# Antibody side-chain swaps against a Halorubraceae response regulator

This site on a Halorubraceae response regulator posed a mixed chemical problem: a strand offered backbone hydrogen bonds, while the surrounding surface interspersed hydrophobic and charged side chains. All structures and binding effects described here came from structure prediction, not from experiment.

Target sequence: MRDQNESIKILHVDDEPGFADMAATFIEREDVRFNLKTVTSPDEGLQHIKTEPVDCIVSEHDMPEQTGIEFLESVRDEYTSLPFILYTGKGSETIAS

Starting antibody Fv: VH: QVQLVQSGAEVKKPGSSVKVSCKASGGNSRIDFISWVRQAPGQGLEWMGWILRIFGLANYAQKFQGRVIITADESSNTAYMELNSLKSEDTAVYYCAKKPDEGNVIELGPGRNYFDIWGQGTMVTVSS VL: DIVLTQTPLSLPVSLGDQASISCRSSQSLVGSDGETGLHWYLQKPGQSPKLLIYKASNRASGVPDRFSGSGSGTDFTLKISRVEAEDLGVYFCSQSLQLGTVTFGAGTKLELK

A model of the two together, with the target as the first chain:
């Protein structure tokens, strides 16, 4: 029913979002319409998805207190089919190449 | 579960282009990470590139940069690989292949690019 | 440029034999998170490749336990404890250390003597 040309709404969850990684690289591309929201913990992420529409979550795996996999488990309690990209790229050169 | 079904075999002349389709069916996943791999007759496997279909984001092996275009059609769950300026050396079976994704989840990062579901292959013959 | 070298290129066997296939990488395939980006595929005659082993030692779903992968760093081995007729074909190792690159070994043909 909705606007067909709206940007893709991405929730980015990363405790250290200043590091370059694959998610940041393709989220920030100028030729793709993305609406990016970055939070630094799974708890903030869960709060965000309860109040705002999200098309896809992009989450780092290695986070303090709650891993990306544990975050995914929490999300799946209520959002069984929400697209979820789990990445592990800290200290990796993969995305920058 | 999920199947990848490719378009049929093609015979092409040198200098022309080919566009092979790869349709994902049989699952409810909205995330598809699709790679294209080719195999010349009697030869090994050669990776060409990938697309993350939900974003239309593609990346190419350096050997094919500039000749290959990988795209996706959001409405049809189909990815495409177009190879331009064909040469006889491009005669091969072209496969699409998919990363594991369960419940709309994919894992990316070092060591995680492997493919558990493959299309049936599309033979492309380039001859005069 | 990561190069994978498979040995042997042809491995004649009798059914019931143990088989061992080697894949050697020009550089370490261990990522910064400790995961190993080496995978194994089998391509049976007339078929598409099928994943056997991922991340050096994990069997893919439906792969019999007679298949095992091992190795570290640069040296990897695929073992078949008792070869069956349906195991015949070409085995490829593959590396995916960096997301933007995938390379394959040249293959090892497992065939009857």
């Amino acid at each position: 029913m909705r606007d067909q040309n709206e940007s893709i709404k991405i929730l980015h969850v990363d405790d250290e979002p200043g590091f370059a990684d694959m998610a940041a690289t393709f989220i920030e591309r100028e030729d793709v319409r993305f609406n990016l929201k970055t939070v630094t913990s799974p708890d903030e992420g869960l709060q965000h998805i309860k109040t705002e529409p999200v098309d896809c979550i992009v989450s780092e795996h290695d986070m303090p207190e709650q891993t990306g996999i544990e975050f995914l488990e929490s999300v799946r309690d209520e959002y069984t089919s929400l697209p979820f990209i789990l990445y592990t790229g800290k200290g990796s050169e993969t995305i920058a190449s | 579960q999920v199947q990848l079904v490719q378009s049929g075999a093609e015979v092409k002349k040198p200098g022309s282009s080919v566009k092979v389709s790869c349709k994902a069916s049989g699952g409810n996943s909205r995330i598809d990470f699709i790679s294209w791999v080719r195999q010349a007759p009697g030869q090994g496997l050669e990776w060409m590139g990938w697309i993350l279909r939900i974003f239309g984001l593609a990346n190419y092996a350096q050997k094919f940069q500039g000749r290959v275009i990988i795209t996706a059609d959001e409405s049809s769950n189909t990815a495409y690989m177009e190879l331009n300026s064909l040469k006889s050396e491009d005669t091969a079976v072209y496969y699409c292949a998919k990363k594991p994704d369960e419940g709309n989840v994919i894992e990316l990062g070092p060591g995680r690019n492997y493919f558990d579901i493959w299309g049936q292959g599309t033979m492309v013959t380039v001859s005069s | 440029d990561i190069v994978l070298t498979q040995t042997p290129l042809s491995l004649p066997v009798s059914l019931g034999d143990q088989a061992s296939i080697s894949c050697r990488s020009s550089q370490s395939l261990v990522g910064s998170d400790g995961e190993t980006g080496l995978h194994w595929y089998l391509q049976k005659p007339g078929q598409s490749p099928k994943l056997l082993i991922y991340k050096a030692s994990n069997r893919a779903s439906g792969v019999p336990d007679r298949f095992s992968g091992s190795g570290s760093g640069t040296d990897f081995t695929l073992k078949i404890s008792r070869v069956e007729a349906e195991d015949l074909g070409v085995y490829f190792c593959s590396q995916s250390l960096q997301l933007g690159t995938v390379t394959f070994g040249a293959g090892t043909k497992l065939e009857l003597k």

Antibody residues are marked HC (heavy chain) or LC (light chain) and numbered sequentially along each chain; unmarked residues belong to the target. Initially, CDR-H3 paired its backbone with Phe84, Leu86 and Thr88, while HC Phe55 lay against a hydrophobic patch including Phe26, Phe34 and Ile85. Each design was compared with the parent sequence, the best one up to that point.

## LC Q98N

The verdict on LC Q98N was sharply reduced predicted binding. In CDR-L3, LC Gln98 had only grazed Glu93, yet the shorter amide left no reliable model of the complex. So faint a contact did not explain the loss.

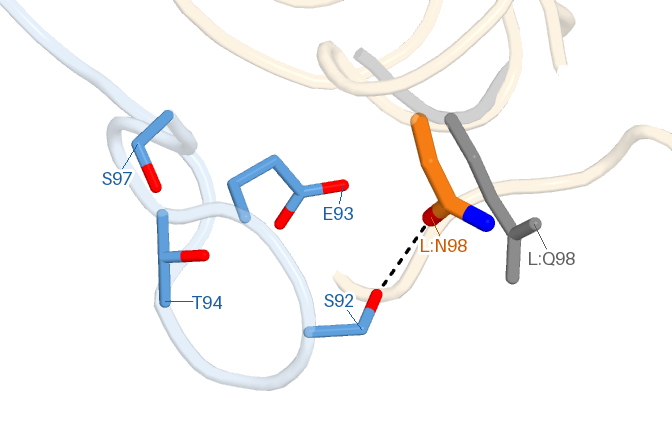
LC Q98N near Glu93 and Thr94, with the old side chain gray, the new one orange and target residues blue. In every panel, a dashed line is a polar contact in that particular model; the text goes by what most predictions agree on, which may be fewer bonds.

## HC L52F+E107L+L108E and LC L99V

Together, HC L52F+E107L+L108E and LC L99V pushed predicted binding far downward, and no dependable pose emerged. HC Leu108 had rested against Ile85, where a carboxylate may have been unwelcome. The other replaced residues had made only marginal contacts, but no swap could be blamed individually.

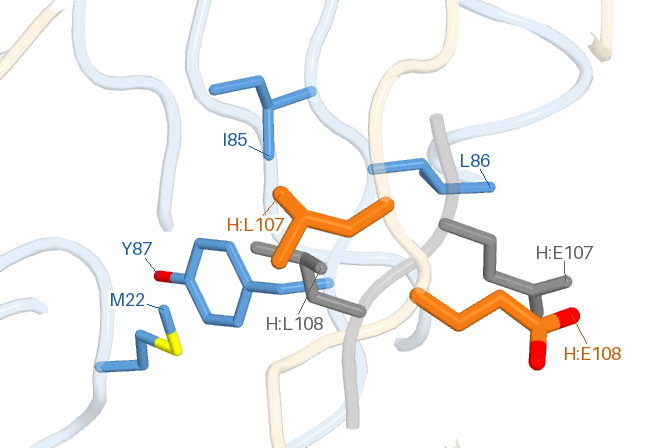
HC L108E+E107L, overlaid on the parent pose, near Ile85, Leu86 and Tyr87.

## HC E107D

HC E107D was flagged as probably much looser than the parent sequence in the prediction. HC Glu107 had brushed Leu86; with aspartate, the antibody could not be placed reliably. Drawing the charge closer to the paired backbone may have been costly.

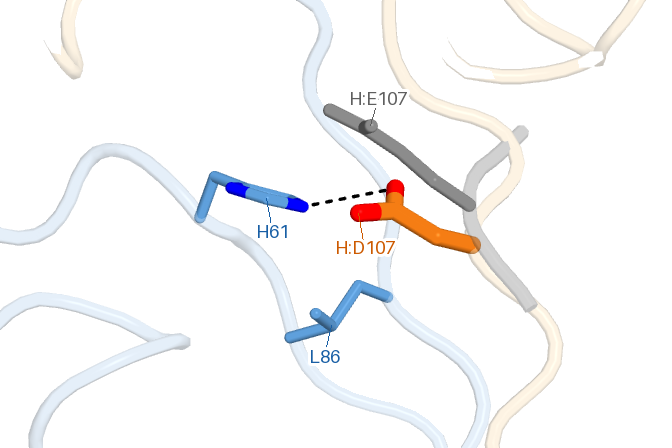
HC E107D near His61 and Leu86.

## HC V105P

For HC V105P, the short answer was much worse predicted binding, without a credible pose. HC Val105 had leaned on Leu72, between two CDR-H3 residues hydrogen-bonded to the target strand. Proline changes side-chain shape and restricts the backbone, and either could have disturbed that fit.

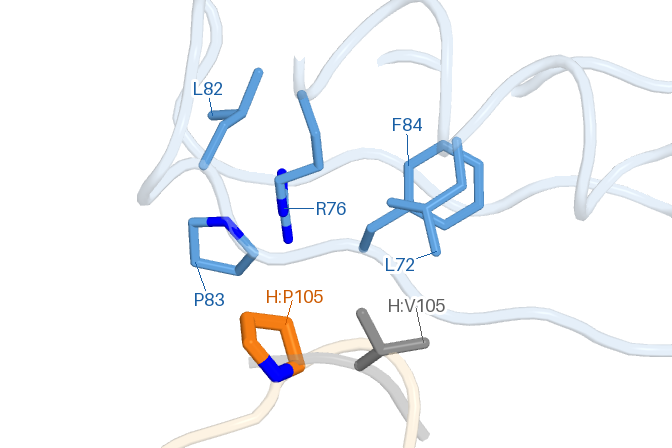
HC V105P near Leu72, Arg76 and Phe84.

## HC R30N+L108R and LC Q98Y+L99I

The verdict on HC R30N+L108R and LC Q98Y+L99I was greatly reduced modelled binding, with the pose unresolved. HC Arg30 had contacted Pro83, and the LC residues had skimmed Glu93 and Thr94. A charge again replaced HC Leu108 beside hydrophobic Ile85, a plausible but unisolated cause.

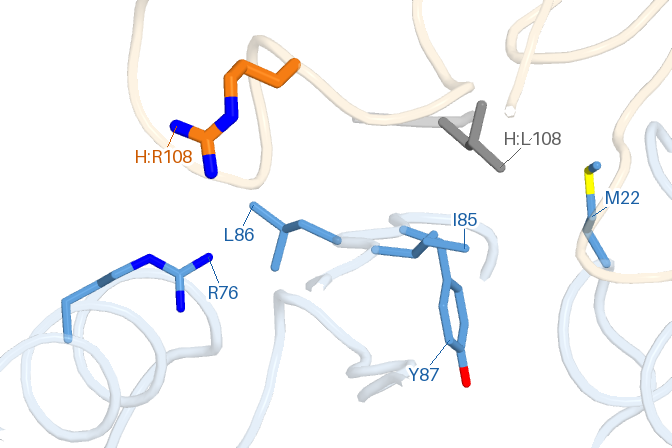
HC L108R, overlaid on the parent pose, near Met22, Ile85 and Tyr87.

## HC V105I

HC V105I drove predicted binding steeply downward. Isoleucine kept the branched, hydrophobic character of the valine that had met Leu72, but gave no trustworthy pose. Taken with the proline result, this suggested a narrow shape requirement.

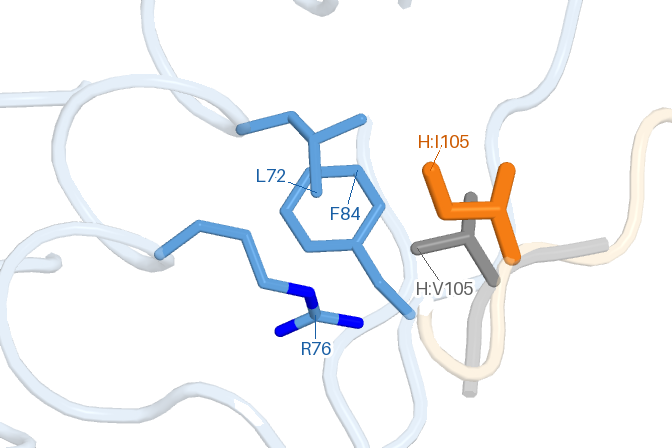
HC V105I near Leu72, Arg76 and Phe84.

## HC E107I

HC E107I was flagged as probably tighter than the parent sequence in the prediction. Where glutamate had scarcely reached Leu86, isoleucine settled against it. A nonpolar, strand-favoring side chain apparently suited this neighbor better than either acid. This design became the parent sequence.

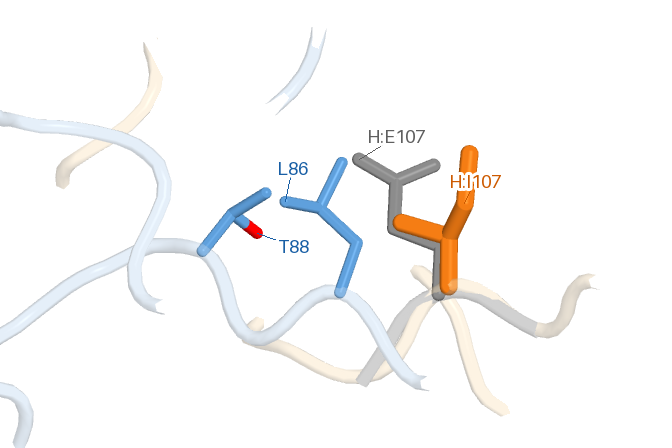
HC E107I near Leu86 and Thr88.

## HC I31L+I54N+G103D+G109A

In brief, HC I31L+I54N+G103D+G109A was predicted to bind much worse and yielded no settled pose. Both isoleucines had contacted Pro83, the HC Gly103 backbone had hydrogen-bonded to Arg76, and HC Gly109 had grazed Tyr87 and Thr88. Lost hydrophobic contact or reduced loop flexibility could have been responsible.

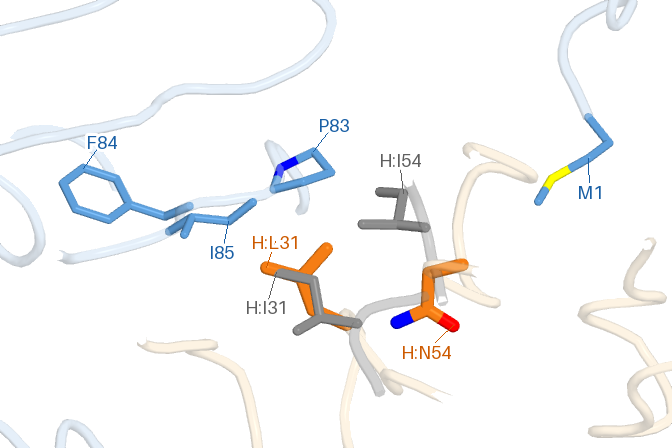
HC I31L+I54N near Pro83, Phe84 and Ile85.

## HC L57K+L108I and LC D33N+G100S

The verdict on HC L57K+L108I and LC D33N+G100S was improved predicted binding. In CDR-H2, HC Leu57 had touched Phe26 and Glu30. Lysine still met Phe26, but also lay along Thr25, hydrogen-bonded to the Ala24 backbone and formed a salt bridge with Glu28, using both its hydrocarbon stem and its charged tip. HC Ile108 kept the strand pairing and reached Phe26 and Tyr87 as well as Ile85. LC Asn33 preserved the hydrogen bond to Thr88, and LC Ser100 brushed Glu93.

Elsewhere, HC Trp50 and HC Leu52 closed onto Phe26, while HC Ile54 left Pro83, HC Phe55 left Cys56 and HC Ile106 left Ile85. No single swap could be credited, and all four entered the parent sequence.

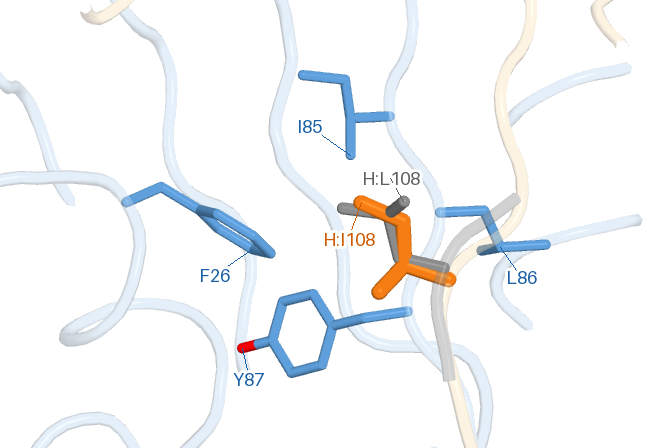
HC L108I near Phe26, Ile85 and Tyr87.

## HC I106R+I108P+G109N and LC Q98L

Collectively, HC I106R+I108P+G109N and LC Q98L sent expected binding far downward, leaving the pose uncertain. Both isoleucines had paired with the target backbone, and LC Gln98 had come to rest on Glu93. Proline lacks an amide hydrogen and may have broken the pairing, although it was not tested alone at this position.

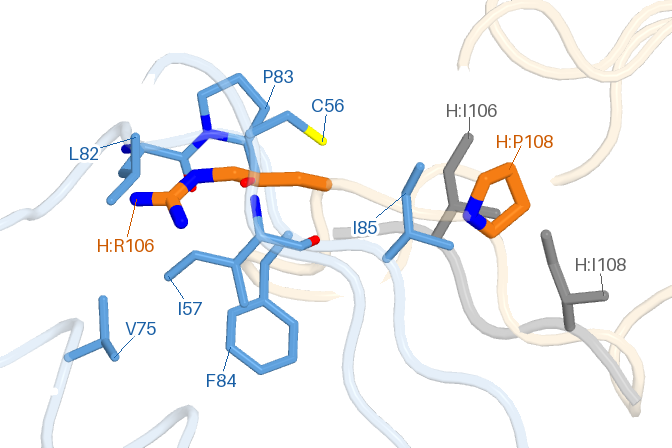
HC I108P+I106R, overlaid on the parent pose, near Pro83, Phe84 and Ile85.

## LC Q98E

LC Q98E was flagged as probably indistinguishable from the parent sequence in predicted binding. Glutamate gave up the Glu93 contact, perhaps through charge repulsion. The hydrogen bonds from LC Asn33 to Thr88 and from the LC Leu99 backbone to Glu93 also disappeared, possibly offset by a new one from LC Ser32 to the Gly89 backbone. The swap was not kept.

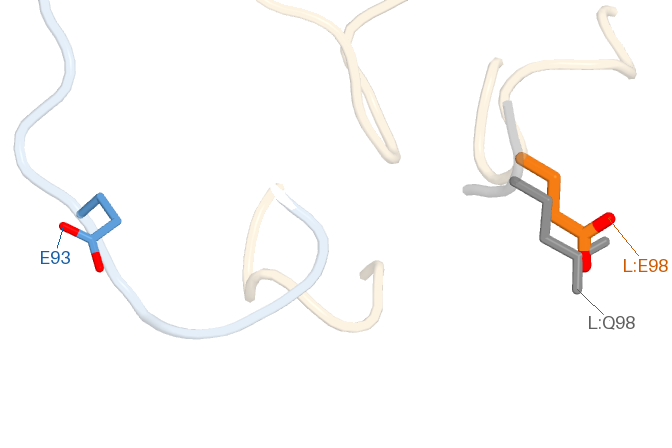
LC Q98E near Glu93.

## HC I106L

For HC I106L, the short answer was no likely change in modelled binding. Both isomers hydrogen-bonded to Phe84 and Leu86 through the backbone, which presumably made their branching unimportant. The parent sequence retained isoleucine.

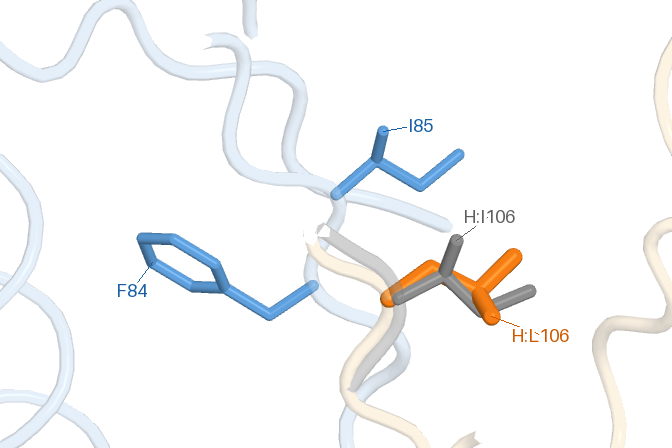
HC I106L near Phe84 and Ile85.

## HC R30K+L52D+I54V+I108T

The verdict on HC R30K+L52D+I54V+I108T was severely reduced predicted binding, with no convincing pose. HC Arg30 had grazed Asp55 and HC Ile54 had met Ile8, while HC Leu52 and HC Ile108 had both covered Phe26 and Ile85. Placing aspartate and threonine against that nonpolar surface was a plausible cause.

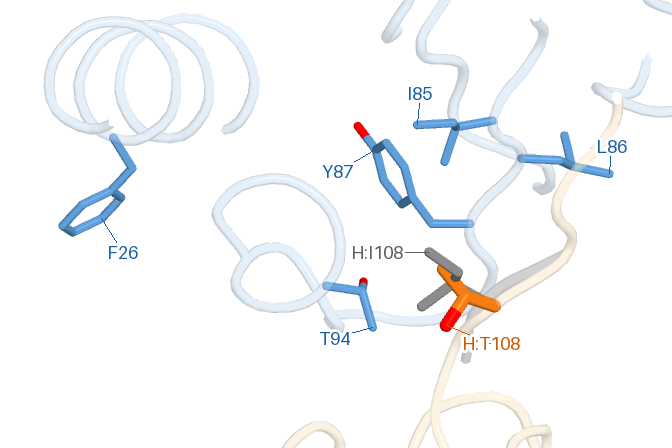
HC I108T near Phe26, Ile85 and Tyr87.

## LC N33T

Essentially, LC N33T moved predicted binding nowhere and was not adopted. In CDR-L1, asparagine had hydrogen-bonded to Thr88, whereas threonine only skimmed Thr88 and Gly89. That bond therefore appeared dispensable.

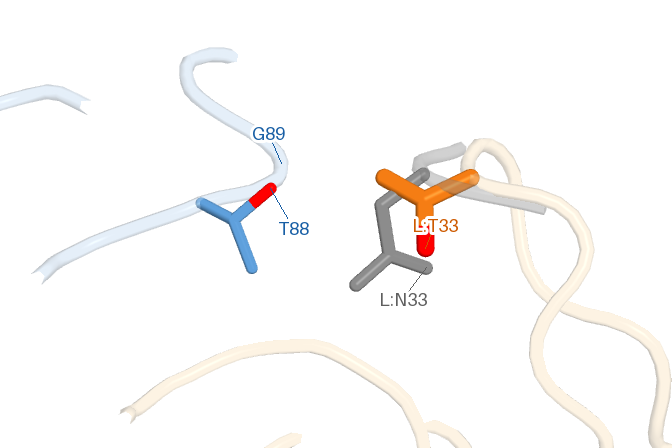
LC N33T near Thr88 and Gly89.

## HC G56D+I107L and LC L99I+S100P

HC G56D+I107L and LC L99I+S100P were flagged as probably looser than the parent sequence in the prediction. HC Asp56 gained a salt bridge with Arg33, and HC Leu107 still met Leu86. However, the two CDR-L3 residues lost their contacts with Phe26 and Glu93, and the hydrogen bonds from the HC Phe55 backbone to Arg33 and from LC Asn33 to Thr88 vanished. These losses apparently outweighed the new ion pair.

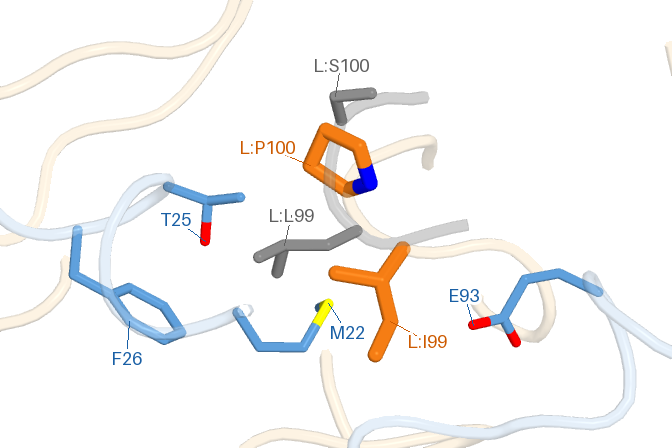
LC L99I+S100P near Thr25, Phe26 and Glu93.

## HC N59Y

In brief, HC N59Y likely left modelled binding unchanged. Asparagine had brushed Thr25, and tyrosine hydrogen-bonded to its backbone, but HC Lys57 lost its bond to Ala24. The exchange seemed even, and the parent sequence stood.

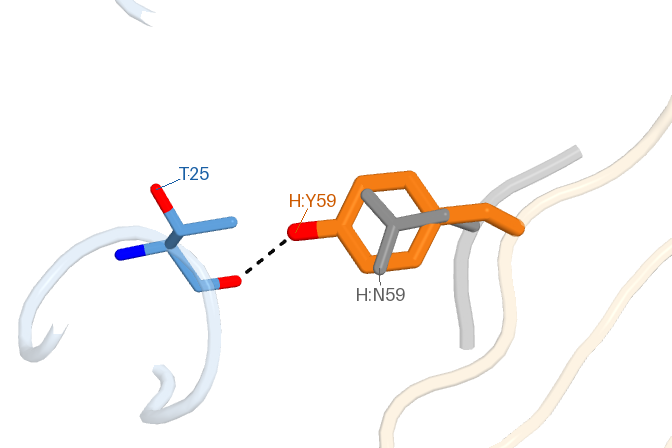
HC N59Y near Thr25.

## HC F55L+K57L+I108L and LC A60L

The verdict on HC F55L+K57L+I108L and LC A60L was greatly reduced predicted binding. HC Phe55 had spanned Ile10, Phe26, Ile27, Phe34, Val58 and Ile85; the smaller leucine reached only Phe26 and Cys56. HC Leu57 could not form the Glu28 salt bridge, HC Leu108 kept the strand pairing but lost Phe26, and LC position 60 stayed clear of the target.

The pose shifted, breaking the hydrogen bonds from HC Gly103 to Arg76 and from HC Asn104 to Ser81. New contacts with Arg29, Pro83 and Phe84 apparently did not compensate.

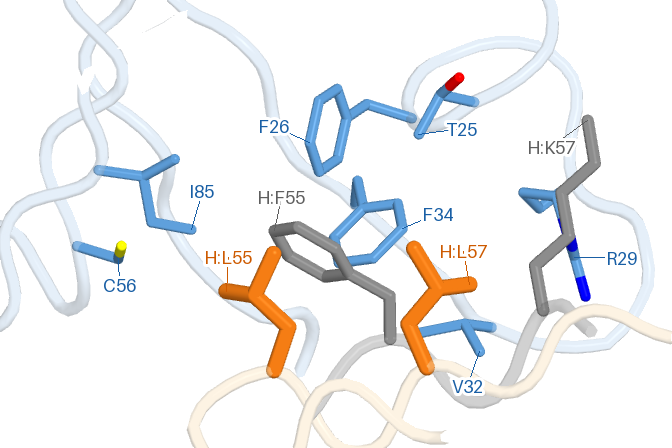
HC F55L+K57L near Thr25, Phe26 and Phe34.

## Final design and target preferences

The best design carried HC L57K+E107I+L108I and LC D33N+G100S. It was predicted to bind far better than the starting antibody, through a confidently modelled interface.

Final sequence: VH: QVQLVQSGAEVKKPGSSVKVSCKASGGNSRIDFISWVRQAPGQGLEWMGWILRIFGKANYAQKFQGRVIITADESSNTAYMELNSLKSEDTAVYYCAKKPDEGNVIIIGPGRNYFDIWGQGTMVTVSS VL: DIVLTQTPLSLPVSLGDQASISCRSSQSLVGSNGETGLHWYLQKPGQSPKLLIYKASNRASGVPDRFSGSGSGTDFTLKISRVEAEDLGVYFCSQSLQLSTVTFGAGTKLELK

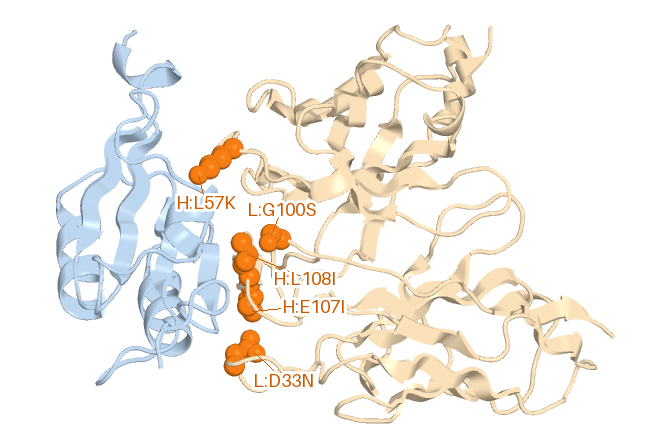
The final complex, with the target pale blue, the antibody pale orange and side chains that differ from the start as orange spheres.

The predictions favored a CDR-H3 backbone paired with Phe84, Leu86 and Thr88 through HC positions 104, 106 and 108. Along that stretch, they favored valine at HC 105 against Leu72 and isoleucine at HC 107 against Leu86, and accepted isoleucine or leucine at HC 106.

Around Phe26 and Ile85, the preferred design offered nonpolar side chains: HC Trp50, HC Leu52, HC Phe55, HC Ile108 and LC Leu99. At the edge of this patch, HC Lys57 paired with Glu28. Support for these choices came from contacts and combined swaps only. LC 33 and HC 59 tolerated the polar alternatives tried.

The predictions argued against acids at HC 107, proline or isoleucine at HC 105 and, in the starting background, asparagine at LC 98. Less directly, they disfavored charged, polar or proline residues at HC 108 and a smaller side chain at HC 55. An added hydrogen bond or salt bridge brought no predicted gain when it displaced existing contacts.